# Design review: a nanobody against a bacterial toxin

Target, a bacterial toxin: MKTVLFAPEALNDLDDIWLHIAQDSLFRTDRFIDELRGLCEEKLVLFPKMGGARGYLAEGVLAFPHGSYLIYYRVRQAAVEIIRVMHGSVDVENALP

Starting nanobody, numbered sequentially along its chain: QVQLVESGGGLVQAGGSLRLSCTASGRTFSIRKIAWFRQAPGKEREFLATVQWDDGSTYYMDSVKGRFTISRDKGKNTVYLQMDSLKPEDTAVYYCTALVGPFRGSAYWGQGTQVTVSS

A model of the two together, with the target as the first chain:
């Protein structure tokens, strides 16, 4: 079974999202982050190829939507690596490692 | 696994100043950011400011920008909120929270400290 790994940049993305939504509602921001965690740990681990290919960004990159955000990730032998989590309107091309 | 304790609240007259402290203990190496919130009676918690633990960079909401200053002292595991030009509408319980790991939980909130600004 694969584990989930978050890149440092993805952790910063999650902090920024939490703070952004928290400006409106602590309840909604906590729920959003909890749902995103569940998606990563349950769905992406079980069905890692369900995201859309984004190979034009970098080799092996996949993207999966959650709300208005996209989860960018790669599937490794032992892990699903979460690279970034960004609003769908953001140009991620220059932000990927 | 992170405990937070706020202190420094009290009664102050409008126009006055107060400095709040948020001291962290436990697995403090996992902290990425510390944020301040406040909650007035009958209202939802309001986000105020945050400081990045590693480089000290800060962000402020417009409602407090220019009046409040957030800072941190990693050596003391402490974050400060300097509040100047206080107004009666700043009256609230002030809370700090730590953003750790890939996810947050309510378990990383302090108990709060009361700030009361008299007119």
């Amino acid at each position: 079974m694969k584990t989930v790994l978050f890149a440092p940049e993805a952790l910063n993305d999650l902090d920024d999202i939490w703070l952004h939504i928290a400006q409106d509602s602590l309840f909604r921001t906590d729920r959003f982050i909890d749902e995103l965690r569940g998606l990563c740990e349950e769905k992406l681990v079980l069905f890692p190829k369900m995201g859309g290919a984004r190979g034009y960004l970098a080799e092996g990159v996949l993207a999966f939507p959650h709300g208005s955000y996209l989860i960018y990730y790669r599937v490794r032998q032992a892990a699903v690596e979460i690279i970034r989590v960004m609003h769908g309107s953001v140009d991620v091309e220059n932000a990927l490692p | 696994q992170v405990q937070l304790v706020e202190s420094g609240g009290g009664l102050v007259q409008a126009g006055g100043s107060l400095r709040l402290s948020c001291t962290a203990s436990g697995r403090t190496f996992s902290i990425r950011k510390i944020a301040w919130f406040r909650q007035a009676p009958g209202k939802e918690r309001e986000f105020l400011a945050t400081v990045q633990w590693d480089d000290g960079s800060t962000y402020y909401m417009d409602s407090v920008k220019g009046r409040f200053t957030i800072s941190r002292d990693k050596g003391k595991n402490t974050v400060y909120l300097q509040m100047d030009s206080l107004k009666p509408e700043d009256t609230a319980v002030y809370y700090c929270t730590a953003l750790v790991g890939p996810f947050r939980g309510s378990a990383y909130w302090g108990q709060g400290t009361q700030v009361t600004v008299s007119s």

All structures and binding outcomes here are computed rather than measured.

## CDR3 and the toxin helix around Trp18

Leu99→Tyr with Arg104→Leu, both in the binder's CDR3, is predicted to weaken binding greatly. In the starting design, Leu99 rests against toxin Asp15, Trp18 and Leu19, while Arg104 only grazes toxin Asp34. The mutant cannot be placed reliably. Tyrosine may fit leucine's site poorly, but neither mutation is tested alone.

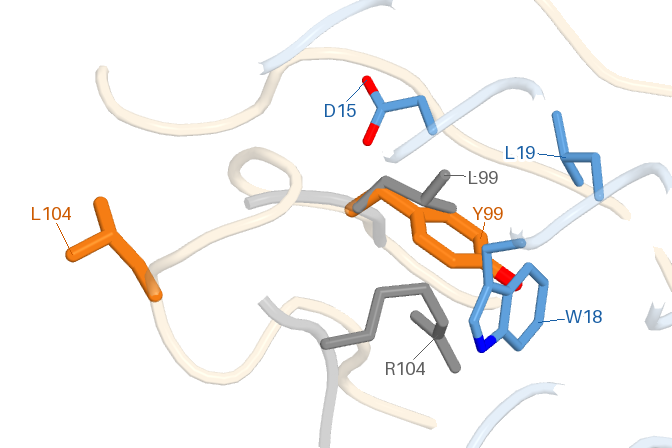
Leu99→Tyr and Arg104→Leu laid onto the earlier pose, with old side chains gray, new ones orange, and toxin Asp15, Trp18 and Leu19 blue. The close-ups each come from a single predicted structure, whose polar contacts are dashed; the discussion ignores those that don't recur across predictions.

Looking at Gly101→Trp with Pro102→Tyr, the predicted binding verdict is neutral. Trp101 finds no stable partner, and Tyr102 trades proline's packing against toxin Phe6 for a glancing contact with Arg37. Binder Phe103 loses toxin Phe6 and Arg37, while binder Ala107 gains toxin Trp18. The new rings add little interface, and the start remains the running best.

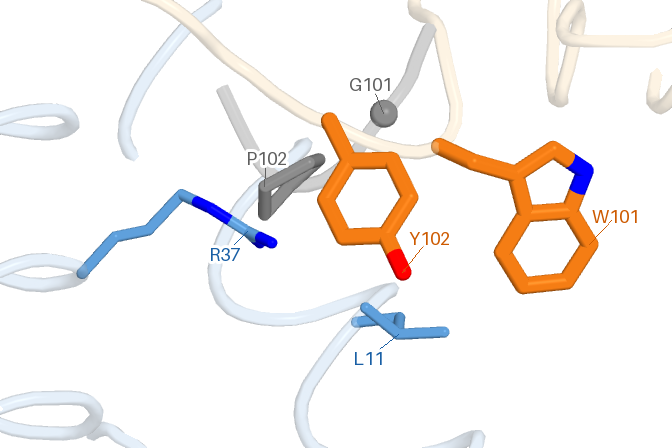
Gly101→Trp and Pro102→Tyr with toxin Leu11 and Arg37, the old binder laid onto the new pose.

The Thr50→Ile, Leu99→Glu mutant loses much of its predicted affinity. Both original residues touch toxin Leu19, and no dependable pose emerges after the change. Glutamate at 99 would put a negative charge beside toxin Asp15 and against hydrophobic side chains, a plausible penalty.

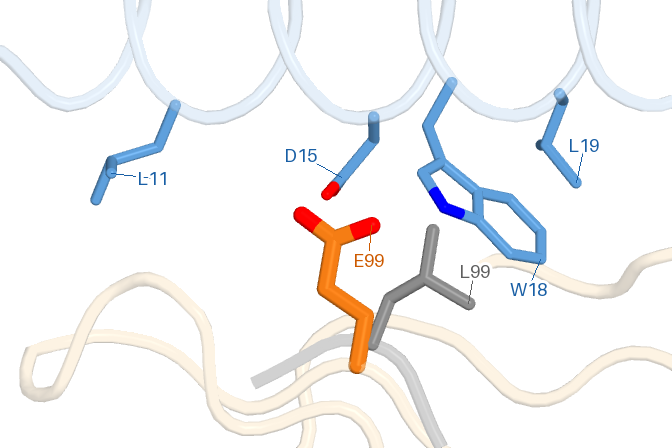
Leu99→Glu laid onto the earlier pose, with toxin Asp15, Trp18 and Leu19.

Leu99→Val with Gly101→Arg versus the running best: a large predicted advantage to the running best. Valine stays hydrophobic but may not span toxin Asp15, Trp18 and Leu19 as leucine does. Arginine adds bulk and charge where glycine skims toxin Leu11. With no reliable pose, either could be responsible.

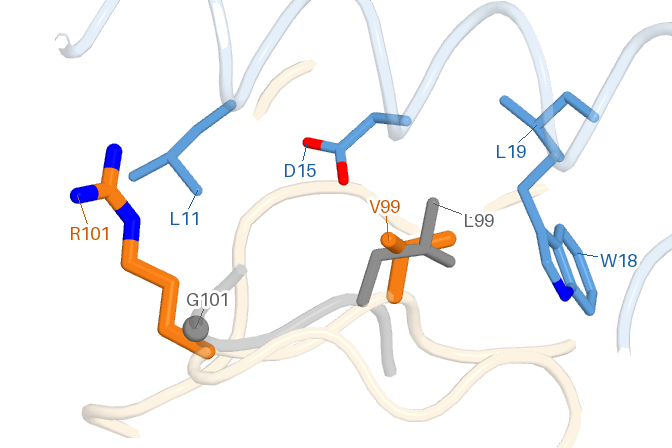
Leu99→Val and Gly101→Arg with toxin Leu11, Asp15, Trp18 and Leu19.

## The CDR3 tip, CDR1 and CDR2

Given Pro102→Ala and Phe103→Gln, binding is expected to improve, and this mutant becomes the running best. Both positions leave toxin Phe6, and Gln103 only brushes toxin Ile33 and Arg37. In exchange, Ala102 meets toxin Leu14, and the binder backbone at 101 and 102 hydrogen-bonds to toxin Asp15. Replacing proline frees a backbone NH, which may explain the gain.

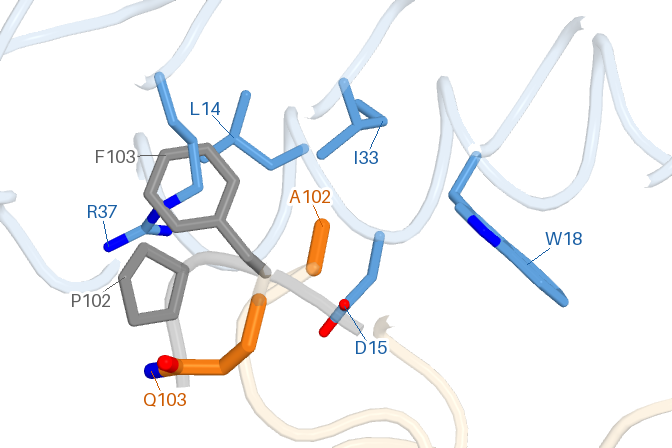
Pro102→Ala and Phe103→Gln with toxin Leu14, Asp15, Ile33 and Arg37, the old binder laid onto the new pose.

Together, Lys33→Tyr, Gln103→Tyr and Ala107→Val greatly improve predicted binding, and all are carried forward. Tyr103 settles against toxin Phe6, Leu11, Leu14, Leu36 and Arg37, with a backbone hydrogen bond to Arg37 and a hydrogen bond to Glu41. A ring with a polar tip seems well suited to this hydrophobic patch with its charged edge. Tyr33 replaces lysine's salt bridge to toxin Asp16 with a hydrogen bond, and Val107 keeps alanine's contact with toxin Trp18. Position 103 changes most visibly, but the credit cannot be divided.

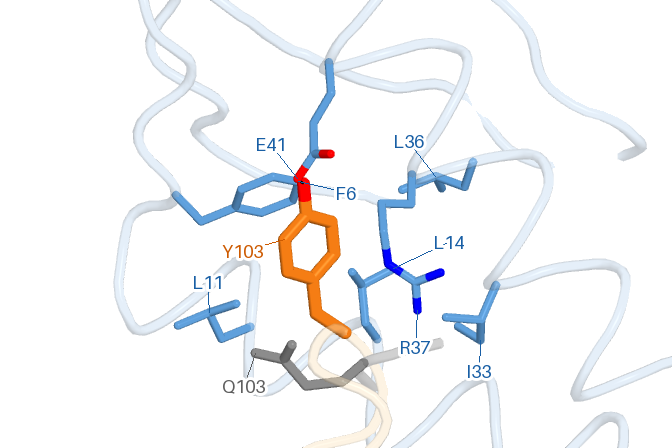
Gln103→Tyr with toxin Phe6, Leu11, Leu14, Leu36, Arg37 and Glu41.

For Tyr33→Phe, Tyr103→His and Val107→Ala, the computed verdict is strongly unfavorable. Phe33 lacks the hydroxyl to bond with toxin Asp16, His103 keeps only a faint contact with toxin Arg37, and Ala107 scarcely reaches toxin Trp18. Binder Arg32 also loses its salt bridge to toxin Asp15, so several patches loosen at once.

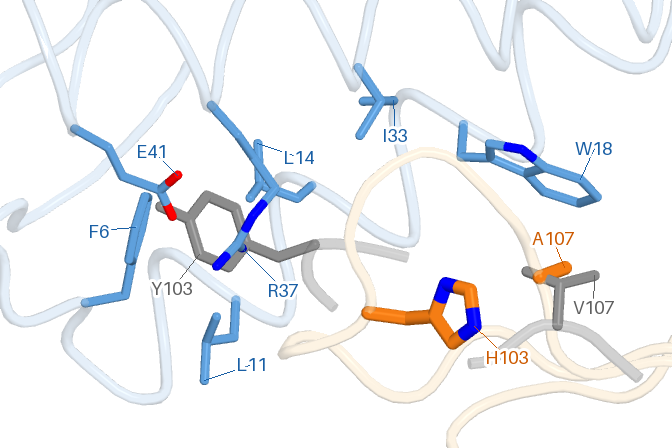
Tyr103→His and Val107→Ala with toxin Phe6, Trp18, Arg37 and Glu41.

The Thr50→Glu, Gly101→Ala mutant suffers a steep drop in predicted affinity. In the running best, Thr50 lightly touches toxin Leu19 and Gly101 lightly touches toxin Asp15. The mutant has no trustworthy pose, so charge beside a leucine and a stiffer loop are only possible explanations.

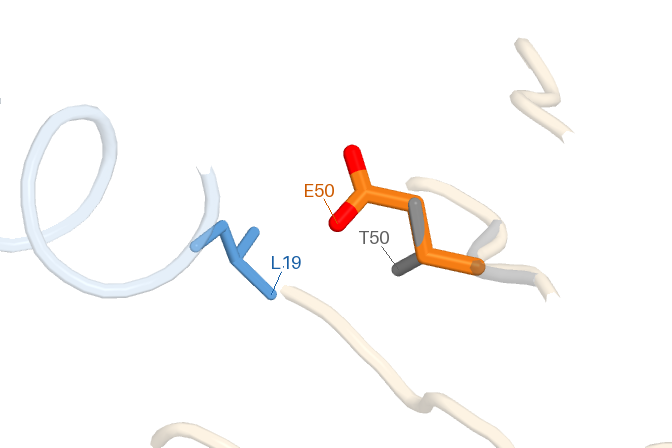
Thr50→Glu laid onto the earlier pose, with toxin Leu19.

Against the running best, Tyr33→Lys with Tyr103→Phe is at a large predicted disadvantage. Lys33 restores the salt bridge to toxin Asp16, and Phe103 retains most of the ring's packing but loses toxin Leu36 and the bond to Glu41. Binder Arg32 also loses its hydrogen bond to toxin Asn12. The salt bridge apparently does not compensate.

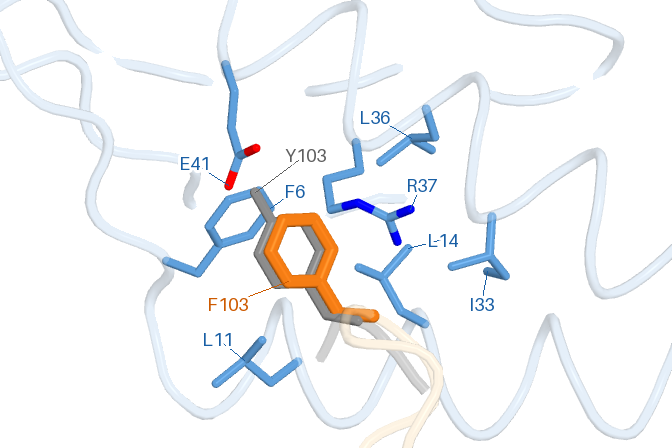
Tyr103→Phe with toxin Phe6, Leu11, Leu14, Leu36, Arg37 and Glu41.

Given Gly101→Asn, Ala102→Pro and Val107→Ala, expected binding is sharply diminished. Proline cannot donate alanine's backbone hydrogen bond to toxin Asp15, and it also gives up the packing against Trp18 and Ile33. Asn101 makes only marginal contacts, while Ala107 still meets toxin Trp18. Proline is therefore the likeliest cause, though it is not isolated.

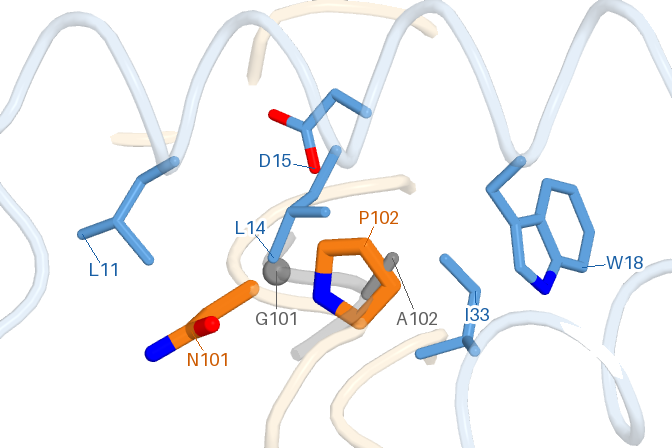
Ala102→Pro and Gly101→Asn with toxin Leu11, Asp15, Trp18 and Ile33.

Val100→Thr with Tyr103→Phe greatly weakens predicted binding. Position 100 just skims toxin Asp15 with either side chain. Phe103 again loses toxin Leu36 and Glu41, and the backbone bonds from binder 102 and 103 to toxin Asp15 and Arg37 disappear. Both Tyr103→Phe mutants suggest that a ring here benefits from a hydroxyl, although each carries another mutation.

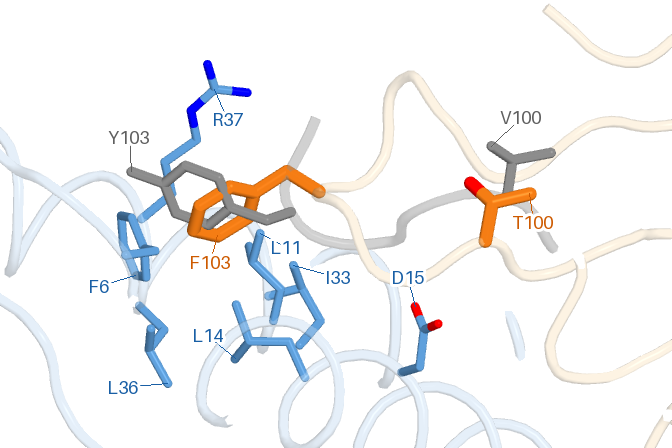
Tyr103→Phe and Val100→Thr with toxin Phe6, Leu14, Asp15, Leu36 and Arg37.

Looking at Tyr59→Arg with Tyr103→Trp, the predicted verdict is unfavorable. Trp103 covers tyrosine's patch but lies against toxin Glu41 without hydrogen-bonding to it. Arg59 gives up tyrosine's packing and hydrogen bond with toxin Gln23, and binder Met61 loses that residue too. The cost could arise at either site.

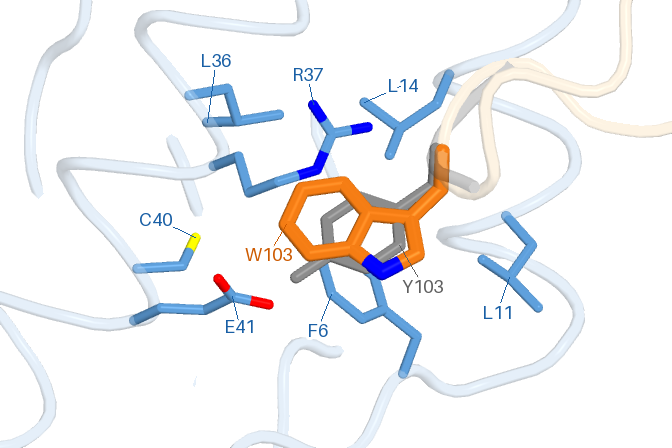
Tyr103→Trp with toxin Phe6, Leu11, Leu14, Arg37, Cys40 and Glu41.

## CDR3 between toxin Asp15 and Arg37

The Tyr33→Trp, Ala102→Leu, Gly105→Asp mutant loses predicted affinity. Trp33 preserves the contacts with toxin Asp16 and Leu19, and Asp105 has no lasting partner. Leu102 loses alanine's hold on toxin Asp15, Trp18 and Ile33, perhaps because a larger side chain cannot tuck into the same space. A new salt bridge from binder Arg104 to toxin Glu41 does not appear to offset this.

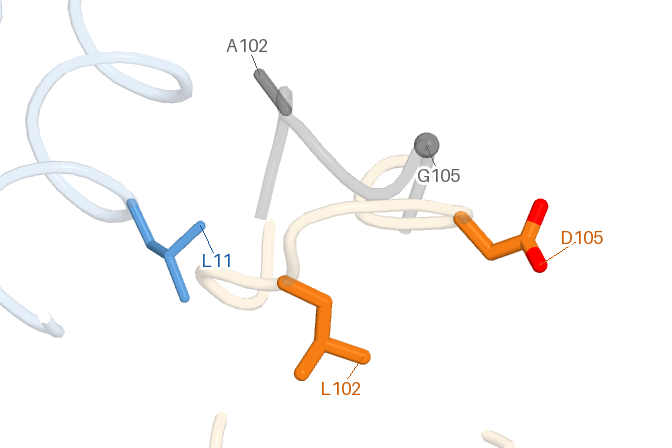
Ala102→Leu and Gly105→Asp with toxin Leu11, the old binder laid onto the new pose.

Leu99→Gln, Tyr103→Lys and Gly105→Asp versus the running best: the predicted advantage lies heavily with the running best. No convincing pose is found. Polar or charged side chains replace both the leucine against toxin Trp18 and Leu19 and the ring against toxin Phe6, Leu11 and Leu14, probably disrupting hydrophobic packing.

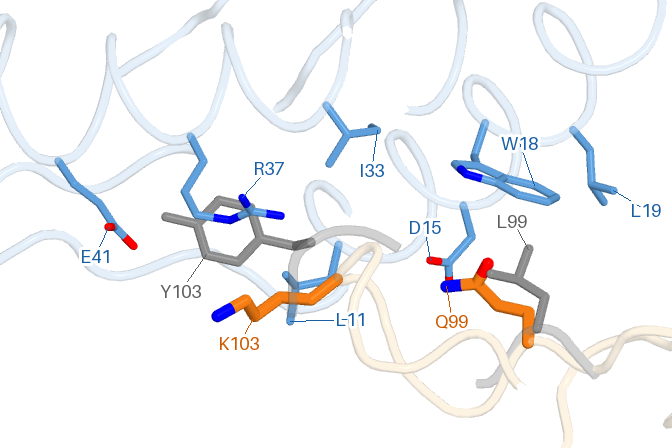
Tyr103→Lys and Leu99→Gln laid onto the earlier pose, with toxin Leu11, Trp18, Leu19, Arg37 and Glu41.

Given Ala102→Ile and Tyr103→Gly, expected binding is essentially unaltered, and the running best stays. The ring's packing vanishes, as does binder Arg32's salt bridge to toxin Asp15. However, both new residues make backbone bonds to Asp15, Gly103 keeps the one to toxin Arg37, and binder Glu44 gains hydrogen bonds to toxin Ser25 and the backbone of Leu26 and Phe27. These may compensate, so a ring at 103 is not indispensable.

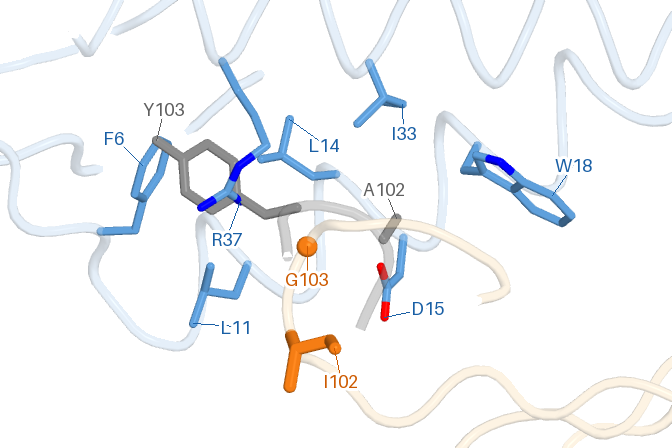
Tyr103→Gly and Ala102→Ile with toxin Phe6, Leu14, Asp15, Trp18 and Arg37.

Gly101→Ser with Ser106→Leu improves predicted binding and becomes the running best. Position 101 still only grazes toxin Asp15, and position 106 has no consistent toxin contact before or after. The contacts do not explain this gain.

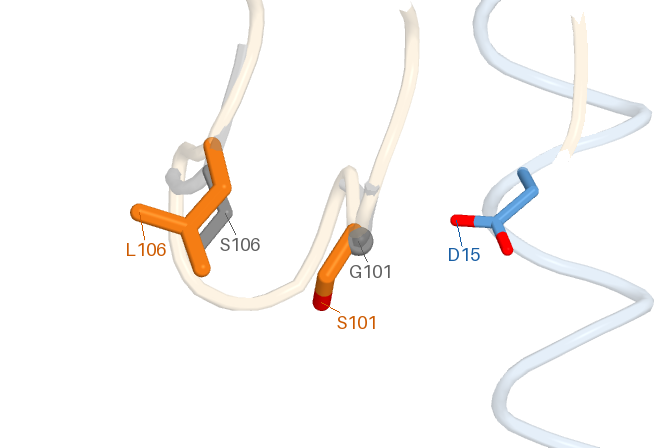
Gly101→Ser and Ser106→Leu with toxin Asp15.

For Leu99→Pro with Tyr103→Arg, the computed verdict is strongly unfavorable. Pro99 keeps toxin Trp18 but loses Asp15 and Leu19. Arg103 retains toxin Leu11 and the backbone bond to Arg37, but loses Phe6, Leu14 and Glu41. Binder Arg32's salt bridge to toxin Asp15 and binder Tyr33's bond to toxin Asp16 also break, suggesting that the disturbance reaches CDR1.

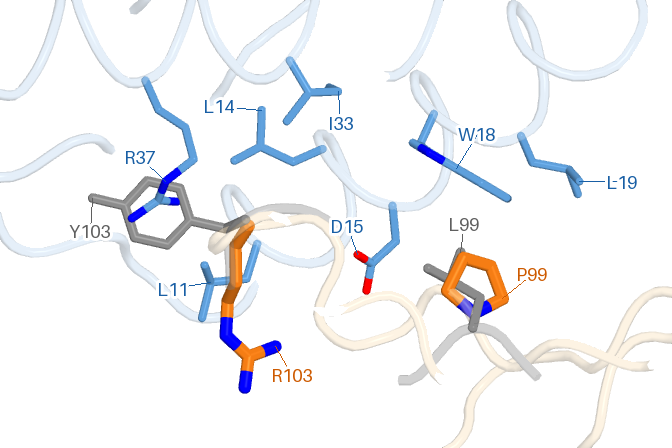
Tyr103→Arg and Leu99→Pro with toxin Leu11, Asp15, Trp18, Leu19 and Arg37.

## The whole interface

The best design overall carries Lys33→Tyr, Gly101→Ser, Pro102→Ala, Phe103→Tyr, Ser106→Leu and Ala107→Val. It is predicted to bind far better than the start, with a confidently modelled interface.

Final nanobody: QVQLVESGGGLVQAGGSLRLSCTASGRTFSIRYIAWFRQAPGKEREFLATVQWDDGSTYYMDSVKGRFTISRDKGKNTVYLQMDSLKPEDTAVYYCTALVSAYRGLVYWGQGTQVTVSS

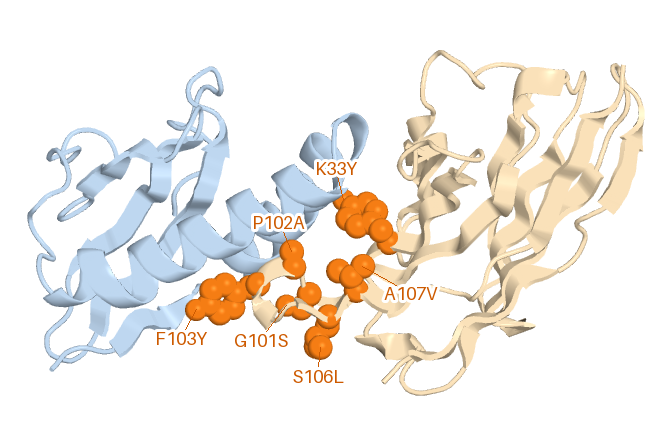
The final complex, with the toxin pale blue, the binder pale orange and the side chains that differ from the start as orange spheres.

The predictions favor a binder that covers the hydrophobic face of the toxin helix while pairing with its acidic residues. Because mutations come in groups, each positional preference is an inference. Leucine is favored at binder 99, against toxin Asp15, Trp18 and Leu19, with valine at 107 also meeting Trp18. Position 102 suits a small residue whose backbone NH can reach toxin Asp15. At 103, tyrosine joins packing against toxin Phe6, Leu11 and Leu14 with a bond to Glu41, although glycine paired with Ile102 does about as well.

In CDR1, the favored design uses Arg32 to pair with toxin Asp15 and Asp16, and a hydrogen-bonding aromatic at 33 to span toxin Asp16 and Leu19. Binder Phe47, Tyr59 and Met61 surround toxin Gln23, and binder Phe37, Arg45 and Trp109 cover toxin Leu26. Binder Ser101 and Leu106 are favored as a pair, for no evident structural reason.

The predictions argue against replacing binder Leu99, restoring proline at 102, swapping Tyr103 for another ring or a positive charge, and placing glutamate at 50 or 99 beside toxin Leu19.